# Reshaping a minibinder against a bacterial gp16 family protein

The target is a gp16 family protein from bacteria, possibly just one domain of it.

Target sequence: MNPKDQRRALIAKIKIAQKQLDLDDDTYRAMLMRVAGANSCTKMDMRQLEAVLAELVAKGFAPTKKHTAPKRRSSADAMMGKIGALLADGKKPWAYAHAMAKRMFGVDRVEWLTDEHMHKLVAALQIAANRQKAKGV

Starting minibinder, 82 residues: SEEEEEEDERFEREAERILRMLEEMYEEFAREEGLDPKDPELLRRYHNFVYDFFEWAVENDPDNPEEDARKAFRDFVREVLQ

Computed backbone of the complex, before any changes:
């Protein structure tokens, strides 16, 4: 693969990762500046592009050729499952949990929380669920 | 160089346009079929499809990647409905 194709492959993967991780433009541009010191992939060399892609992989992007699900820490997988169950029981979307993570910890996505913070989010969701049951719903 | 930056900007804009088109088609497909576009398994299959398409497109540098994406999306729909 020639250097032009390698560069374009990285740029495409980064754009795909932005969409798959559901990063709005402000969050995306801030990440580019933090990781590479540039606000656009077109202004980066190959080393900077690789660093940006590595950061997106660390945030949960799984660059796969076929039907492979993103991989997660096993302890985080268990807590993500519990969060999903609490959301479903309370009839709330994942957006509710992401907003709570943002308010509580300044983190845009639940899956980006530390284990400590994720545990606290689970506790908060459980408290909300208990309050809902106390109201007779 | 300035010429290389302009080529990269055109490529990035085309990739973004195709990604937006595919997302709109995916959401419409899901609604038409009574599926939840945010269902984790359906979304994972859609994400894998998008990744595979762009990997193919970068390797092959097709003349009309937007039309190729539409054709590939019809194949994706067929696979989901099987």

The structures here, and all effects on binding, are informed guesses from computer modelling rather than measurements.

The binder lays two helices against a target helix rich in lysine and arginine. On the binder's first helix, Glu7, Asp8 and Glu16 form salt bridges with the target's Lys4, Arg7 and Lys15, while Phe11 and Leu19 rest along the same stretch. On its second helix, Phe54 meets target Ile16, Val58 meets target Arg8 and Ala9, and Tyr51 reaches a target loop around Pro63. Each design changes the binder and is compared with the baseline, the best version so far.

Design 1. Given E55H, binding is predicted to drop. Glu55, on the binder's second helix, only grazes target Lys65, and histidine makes an equally faint contact with target His67. The contacts explain little, though a negative charge may help near this lysine-rich loop even without a salt bridge.

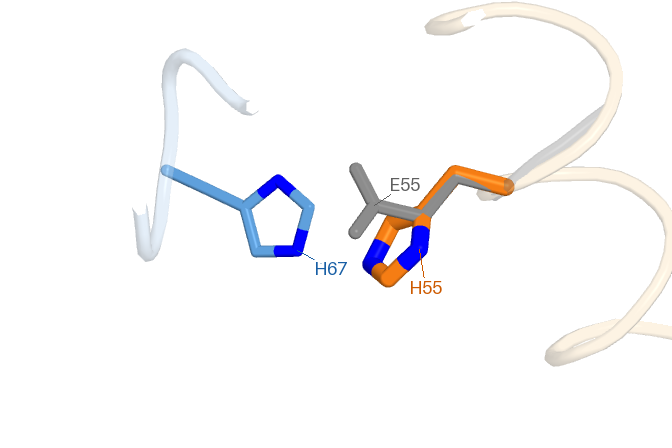
E55H near target His67, with the old binder overlaid on the new pose; the old side chain is gray, the new one orange and target residues blue. These views use one predicted model apiece and draw its polar contacts as dashes; a bond that most other predictions lack is treated as absent in the text.

Design 2. Variant F54E has lower predicted affinity than the baseline. Binder Phe54 lies against target Ile16, and glutamate touches both Ile16 and Ala12. Binder Asn48 picks up target Thr64, but binder His47 loses a backbone hydrogen bond to target Gln20. A charged group is probably a poor cover for these nonpolar side chains.

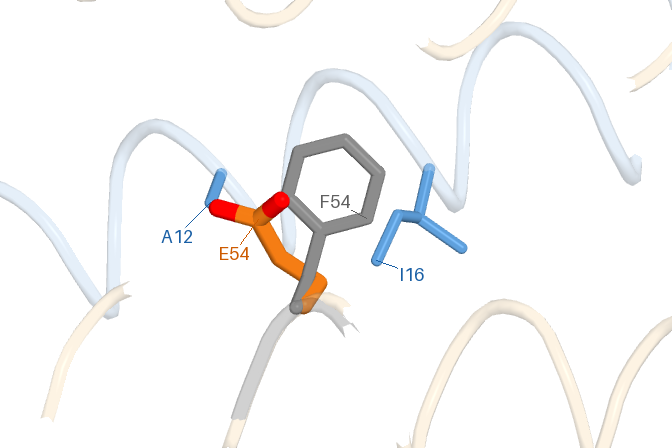
F54E beside target Ala12 and Ile16, with the old binder overlaid on the new pose.

Design 3. On this prediction, F11W, F54L and D61E together would make binding far weaker. No reliable pose emerges. Binder Phe11 normally sits against target Arg8, Ile11 and Ala12, where tryptophan may be too bulky. But Phe54's contact with target Ile16 is also at stake, and the loop residue Asp61, which has no steady partner, changes too, so blame cannot be assigned.

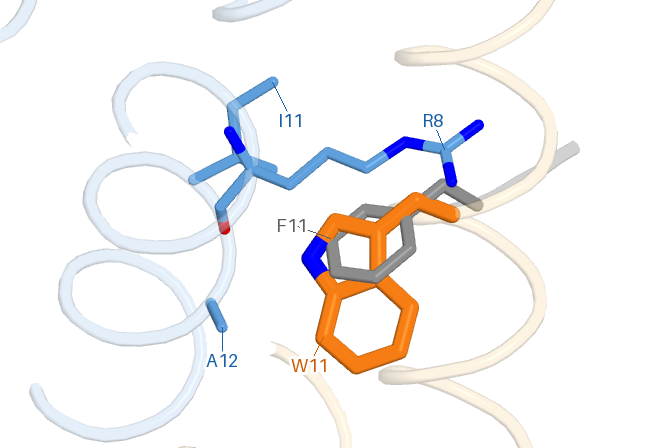
F11W with target Arg8, Ile11 and Ala12, with the variant placed on the earlier pose.

Design 4. With D8T, E55R and V58W, predicted binding falls sharply. Again the binder has no dependable placement. Threonine gives up the charge that pairs with target Arg7, arginine puts a positive charge near target Lys65, and tryptophan adds bulk where valine meets target Arg8 and Ala9. Any of these could contribute.

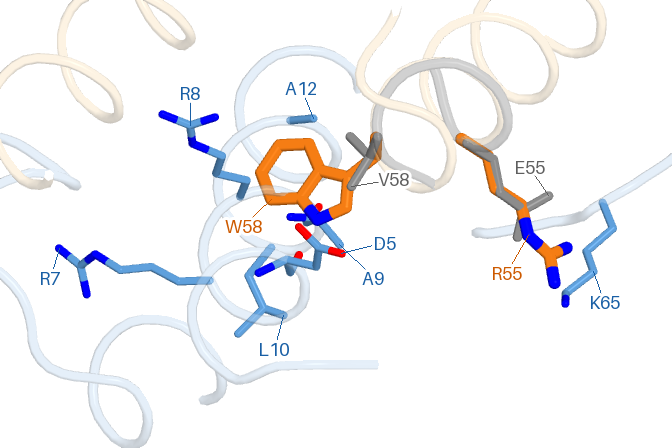
V58W and E55R on the earlier pose, with target residues including Arg8, Ala9, Ala12 and Lys65.

Design 5. Variant E55K shows a large decrease in predicted affinity. The lysine finds no steady partner. Binder Phe54 gains target Ala12, but binder Tyr51 lets go of target Phe61 and Pro63, and binder His47 loses its hydrogen bond to target Gln20. Repulsion from the lysine-rich loop would explain why reversing this charge costs more than the change to histidine.

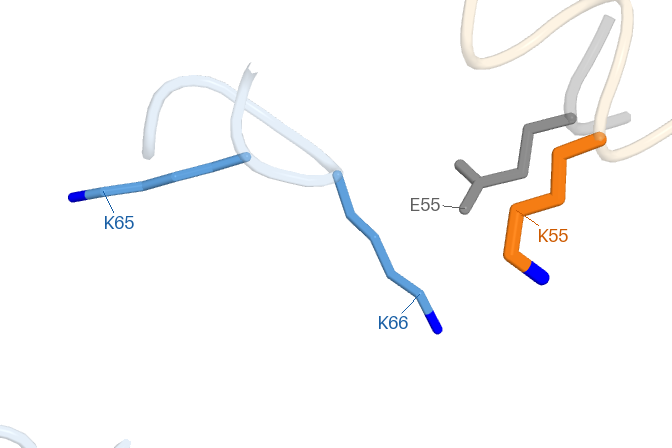
E55K with target Lys65 and Lys66.

Design 6. E9Y would weaken binding, on this prediction. Glu9, on the binder's first helix, rests on target Thr42, which tyrosine only brushes. A new salt bridge between binder Glu23 and target Lys19 does not compensate. The large ring may simply fit this spot poorly.

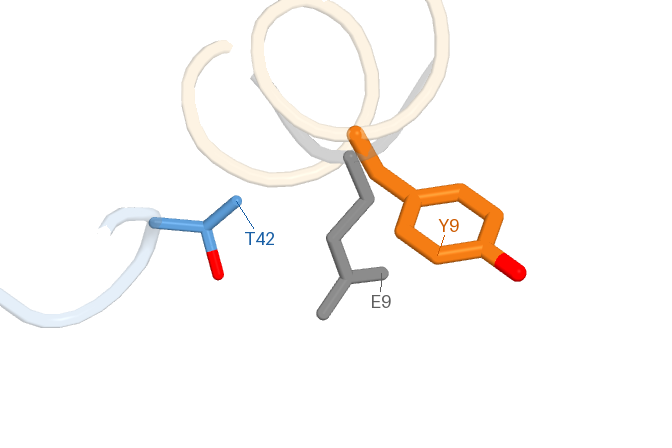
E9Y next to target Thr42.

Design 7. Given E16I, modelled binding drops steeply. Glu16, on the binder's first helix, both lies along target Lys15 and pairs with its charge. Isoleucine cannot form that salt bridge, and no trustworthy pose remains, suggesting that the charge pair helps locate the helix.

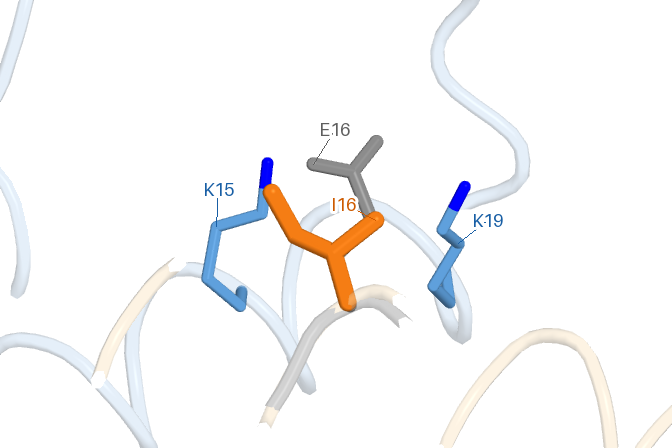
E16I with target Lys15 and Lys19, with the variant placed on the earlier pose.

Design 8. Variant E23K has higher predicted affinity and becomes the baseline. Glu23, farther along the binder's first helix, has no steady target contact, while lysine just reaches target Asp22. Attraction to this acidic spot is a plausible reason, though the contact is too faint to settle it.

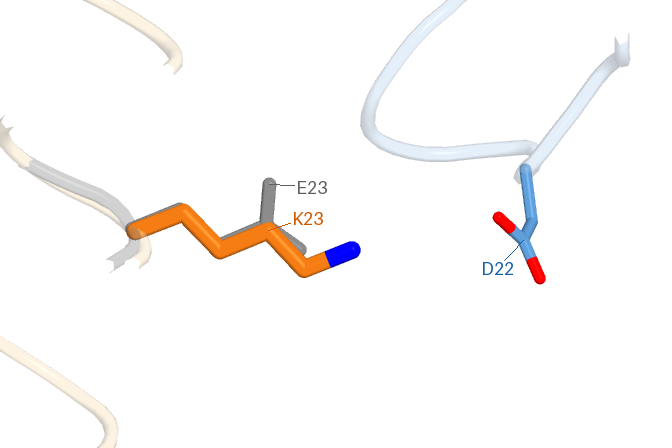
E23K near target Asp22, with the old binder overlaid on the new pose.

Design 9. The prediction is that F11I would make binding much weaker. The binder's phenylalanine spans target Arg8, Ile11 and Ala12, and with isoleucine the complex has no convincing arrangement. Being hydrophobic is apparently not enough here: the reach and flat face of the ring probably matter.

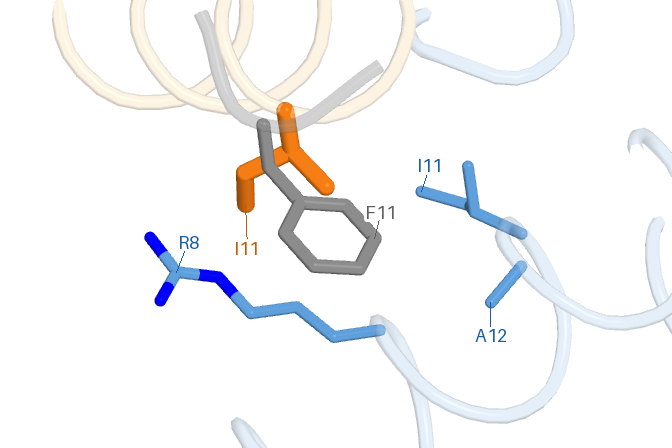
F11I with target Arg8, Ile11 and Ala12, with the variant placed on the earlier pose.

Design 10. With F54N, binding is expected to drop a long way. Asparagine still touches target Ile16, but the pose shifts. Binder Val58 loses target Asp5 and Arg8, while binder Glu55 gains a salt bridge to target Lys13. Like glutamate, this polar side chain seems ill suited to a nonpolar patch.

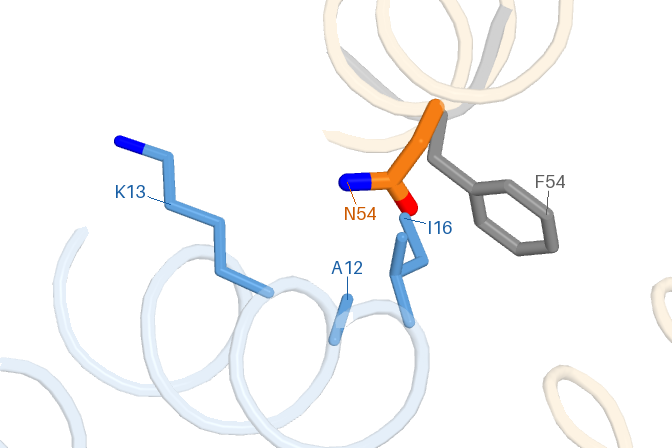
F54N with target Ala12, Lys13 and Ile16, with the old binder overlaid on the new pose.

Design 11. Variant F54M roughly matches the baseline in predicted affinity. Methionine keeps the contact with target Ile16. In a shifted pose, binder Tyr51 gains Ile16 as binder Val50 loses it, and binder Val58 leaves target Asp5. Position 54 seems to need a sizeable nonpolar side chain, though not necessarily a ring. Phe54 stays.

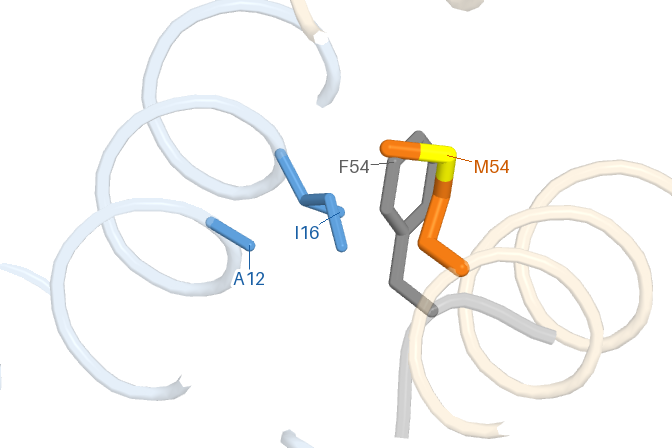
F54M beside target Ala12 and Ile16.

Design 12. On this prediction, R44L would make little difference to binding. Arg44, on the binder's second helix, has no steady partner, whereas leucine settles against target Lys66 and Thr68. Binder Asn48 and Asp52 also engage that loop, adding a hydrogen bond and a salt bridge. The extra contacts bring no clear gain, and the change is not kept.

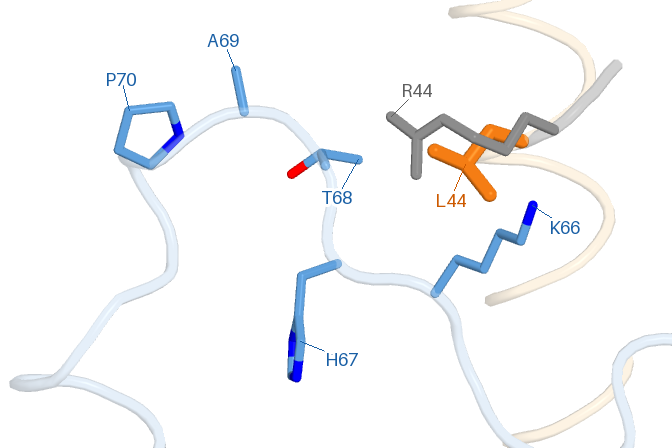
R44L along the target loop from Lys66 to Pro70.

Design 13. Given D8L, predicted binding rises, and the change is carried forward. On the binder's first helix, leucine gives up aspartate's salt bridge to target Arg7 but still rests on target Ile11 and Thr42. Binder Asp61 gains a salt bridge to target Arg8, while binder Val58 loses target Asp5. Nonpolar packing likely suits this spot better than a charge does.

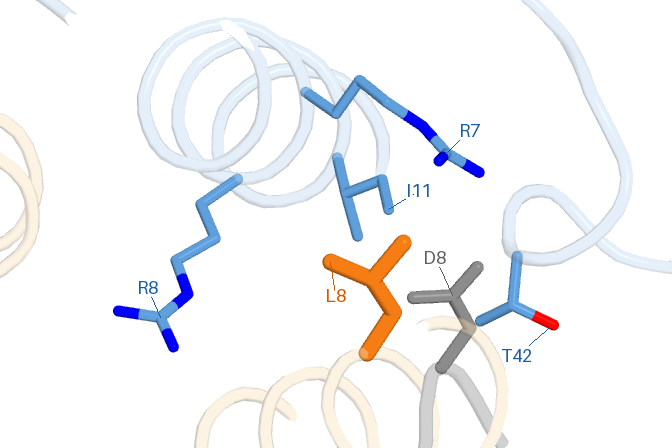
D8L among target Arg7, Arg8, Ile11 and Thr42.

Design 14. Variant E9I is about level with the baseline in predicted affinity. The pose shifts, but isoleucine lies on target Thr42 just as glutamate does. Alongside the tyrosine result, this suggests that fit matters more than charge at binder position 9. Glu9 is retained.

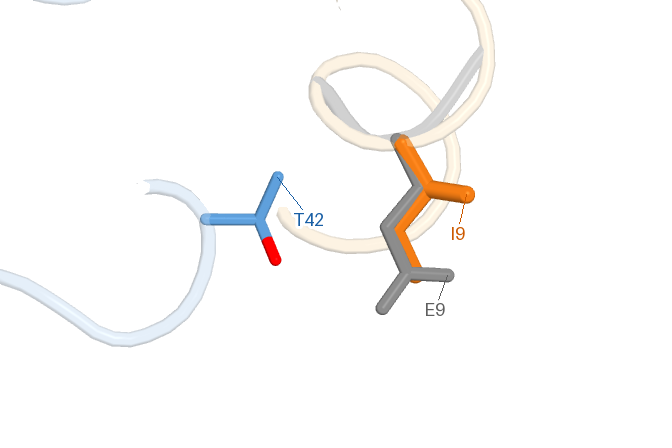
E9I next to target Thr42, with the old binder overlaid on the new pose.

Design 15. Together, E14A, E16D and E59K would make binding stronger on this prediction, and all three join the baseline. Binder positions 14 and 59 have no steady target contact before or after. Asp16 preserves the salt bridges that Glu16 by now makes with target Lys15 and Lys19.

As the pose shifts, binder Asn48 trades target Thr64 for Lys65 and a hydrogen bond to the Lys66 backbone. Binder Tyr51 loses target Lys13, and binder Arg20 comes near the like-charged target Lys19. No single change can take the credit.

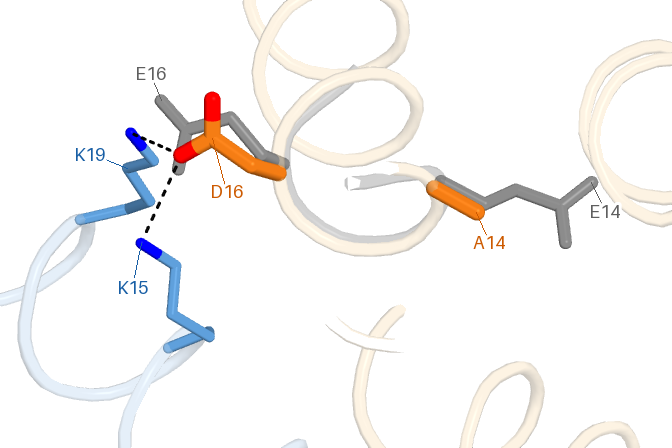
E16D and E14A, with target Lys15 and Lys19.

Design 16. With R20K, E24R and D52N, computed binding stays about level, so the baseline stands. Binder Lys20 keeps a positive charge near target Lys19, position 24 still has no steady partner, and Asn52 loses aspartate's salt bridge to target Lys65. In the shifted pose, binder Asn48 and Tyr51 lose their hydrogen bonds to the loop, and Tyr51 trades target Ile16 for Lys13. These links may be dispensable, or the changes may offset one another.

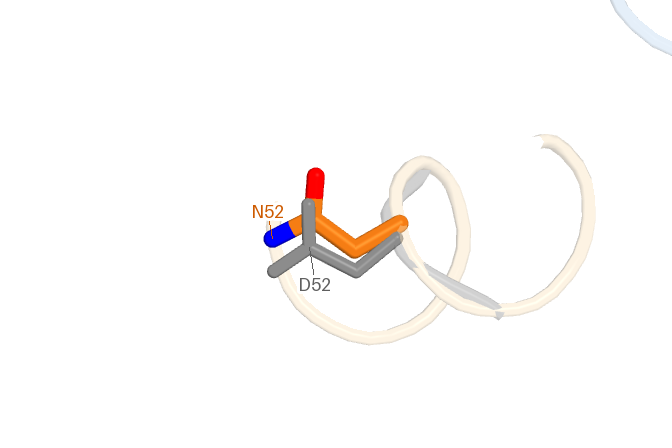
D52N, with the old binder overlaid on the new pose and no target residue close enough to draw.

Design 17. Variant Y51A has much the same predicted affinity as the baseline. Binder Tyr51 touches target Ile16, Phe61, Pro63, Thr64 and Lys65, and hydrogen bonds to the Ala62 backbone. Alanine merely skims Ile16 and Thr64, the pose shifts, and binder Asn48 and Asp52 lose contacts with the loop. The contacts do not explain why so much can go, though the loop may contribute less than it appears to. Tyr51 remains.

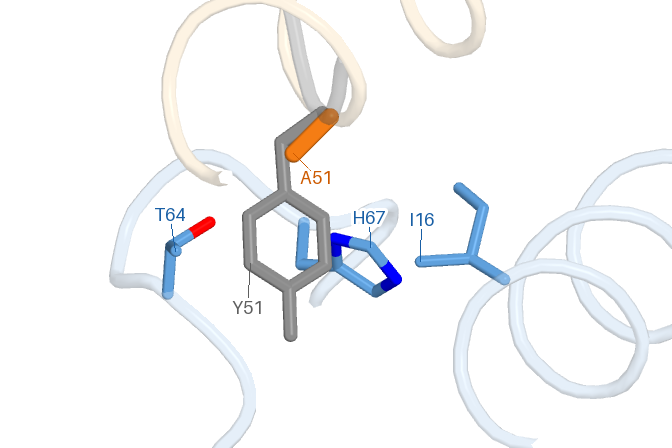
Y51A with target Ile16, Thr64 and His67, with the old binder overlaid on the new pose.

The best overall is design 15, which carries D8L, E14A, E16D, E23K and E59K. It is predicted to bind far better than the start, and its interface is modelled with confidence.

Final sequence: SEEEEEELERFERAADRILRMLKEMYEEFAREEGLDPKDPELLRRYHNFVYDFFEWAVKNDPDNPEEDARKAFRDFVREVLQ

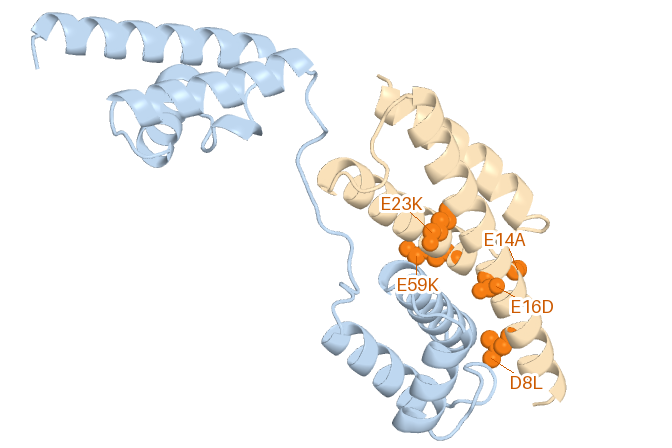
The whole final complex, with the target pale blue, the binder pale orange and side chains that differ from the start as orange spheres.

The predictions favor a binder that covers the target helix with nonpolar side chains and meets its lysines with well-placed acids. That means phenylalanine at binder position 11 against target Arg8, Ile11 and Ala12, phenylalanine or methionine at 54 over target Ile16, and leucine at 8 near target Thr42. An acid at binder position 16 pairs with target Lys15 and Lys19, while lysine is favored at 23, toward target Asp22.

The changes to avoid are polar side chains at binder position 54, isoleucine at 11 or 16, tyrosine at 9, and histidine or especially lysine in place of Glu55. Binder positions 44 and 51 look more forgiving, since adding or removing contacts with the target loop there barely moves predicted binding.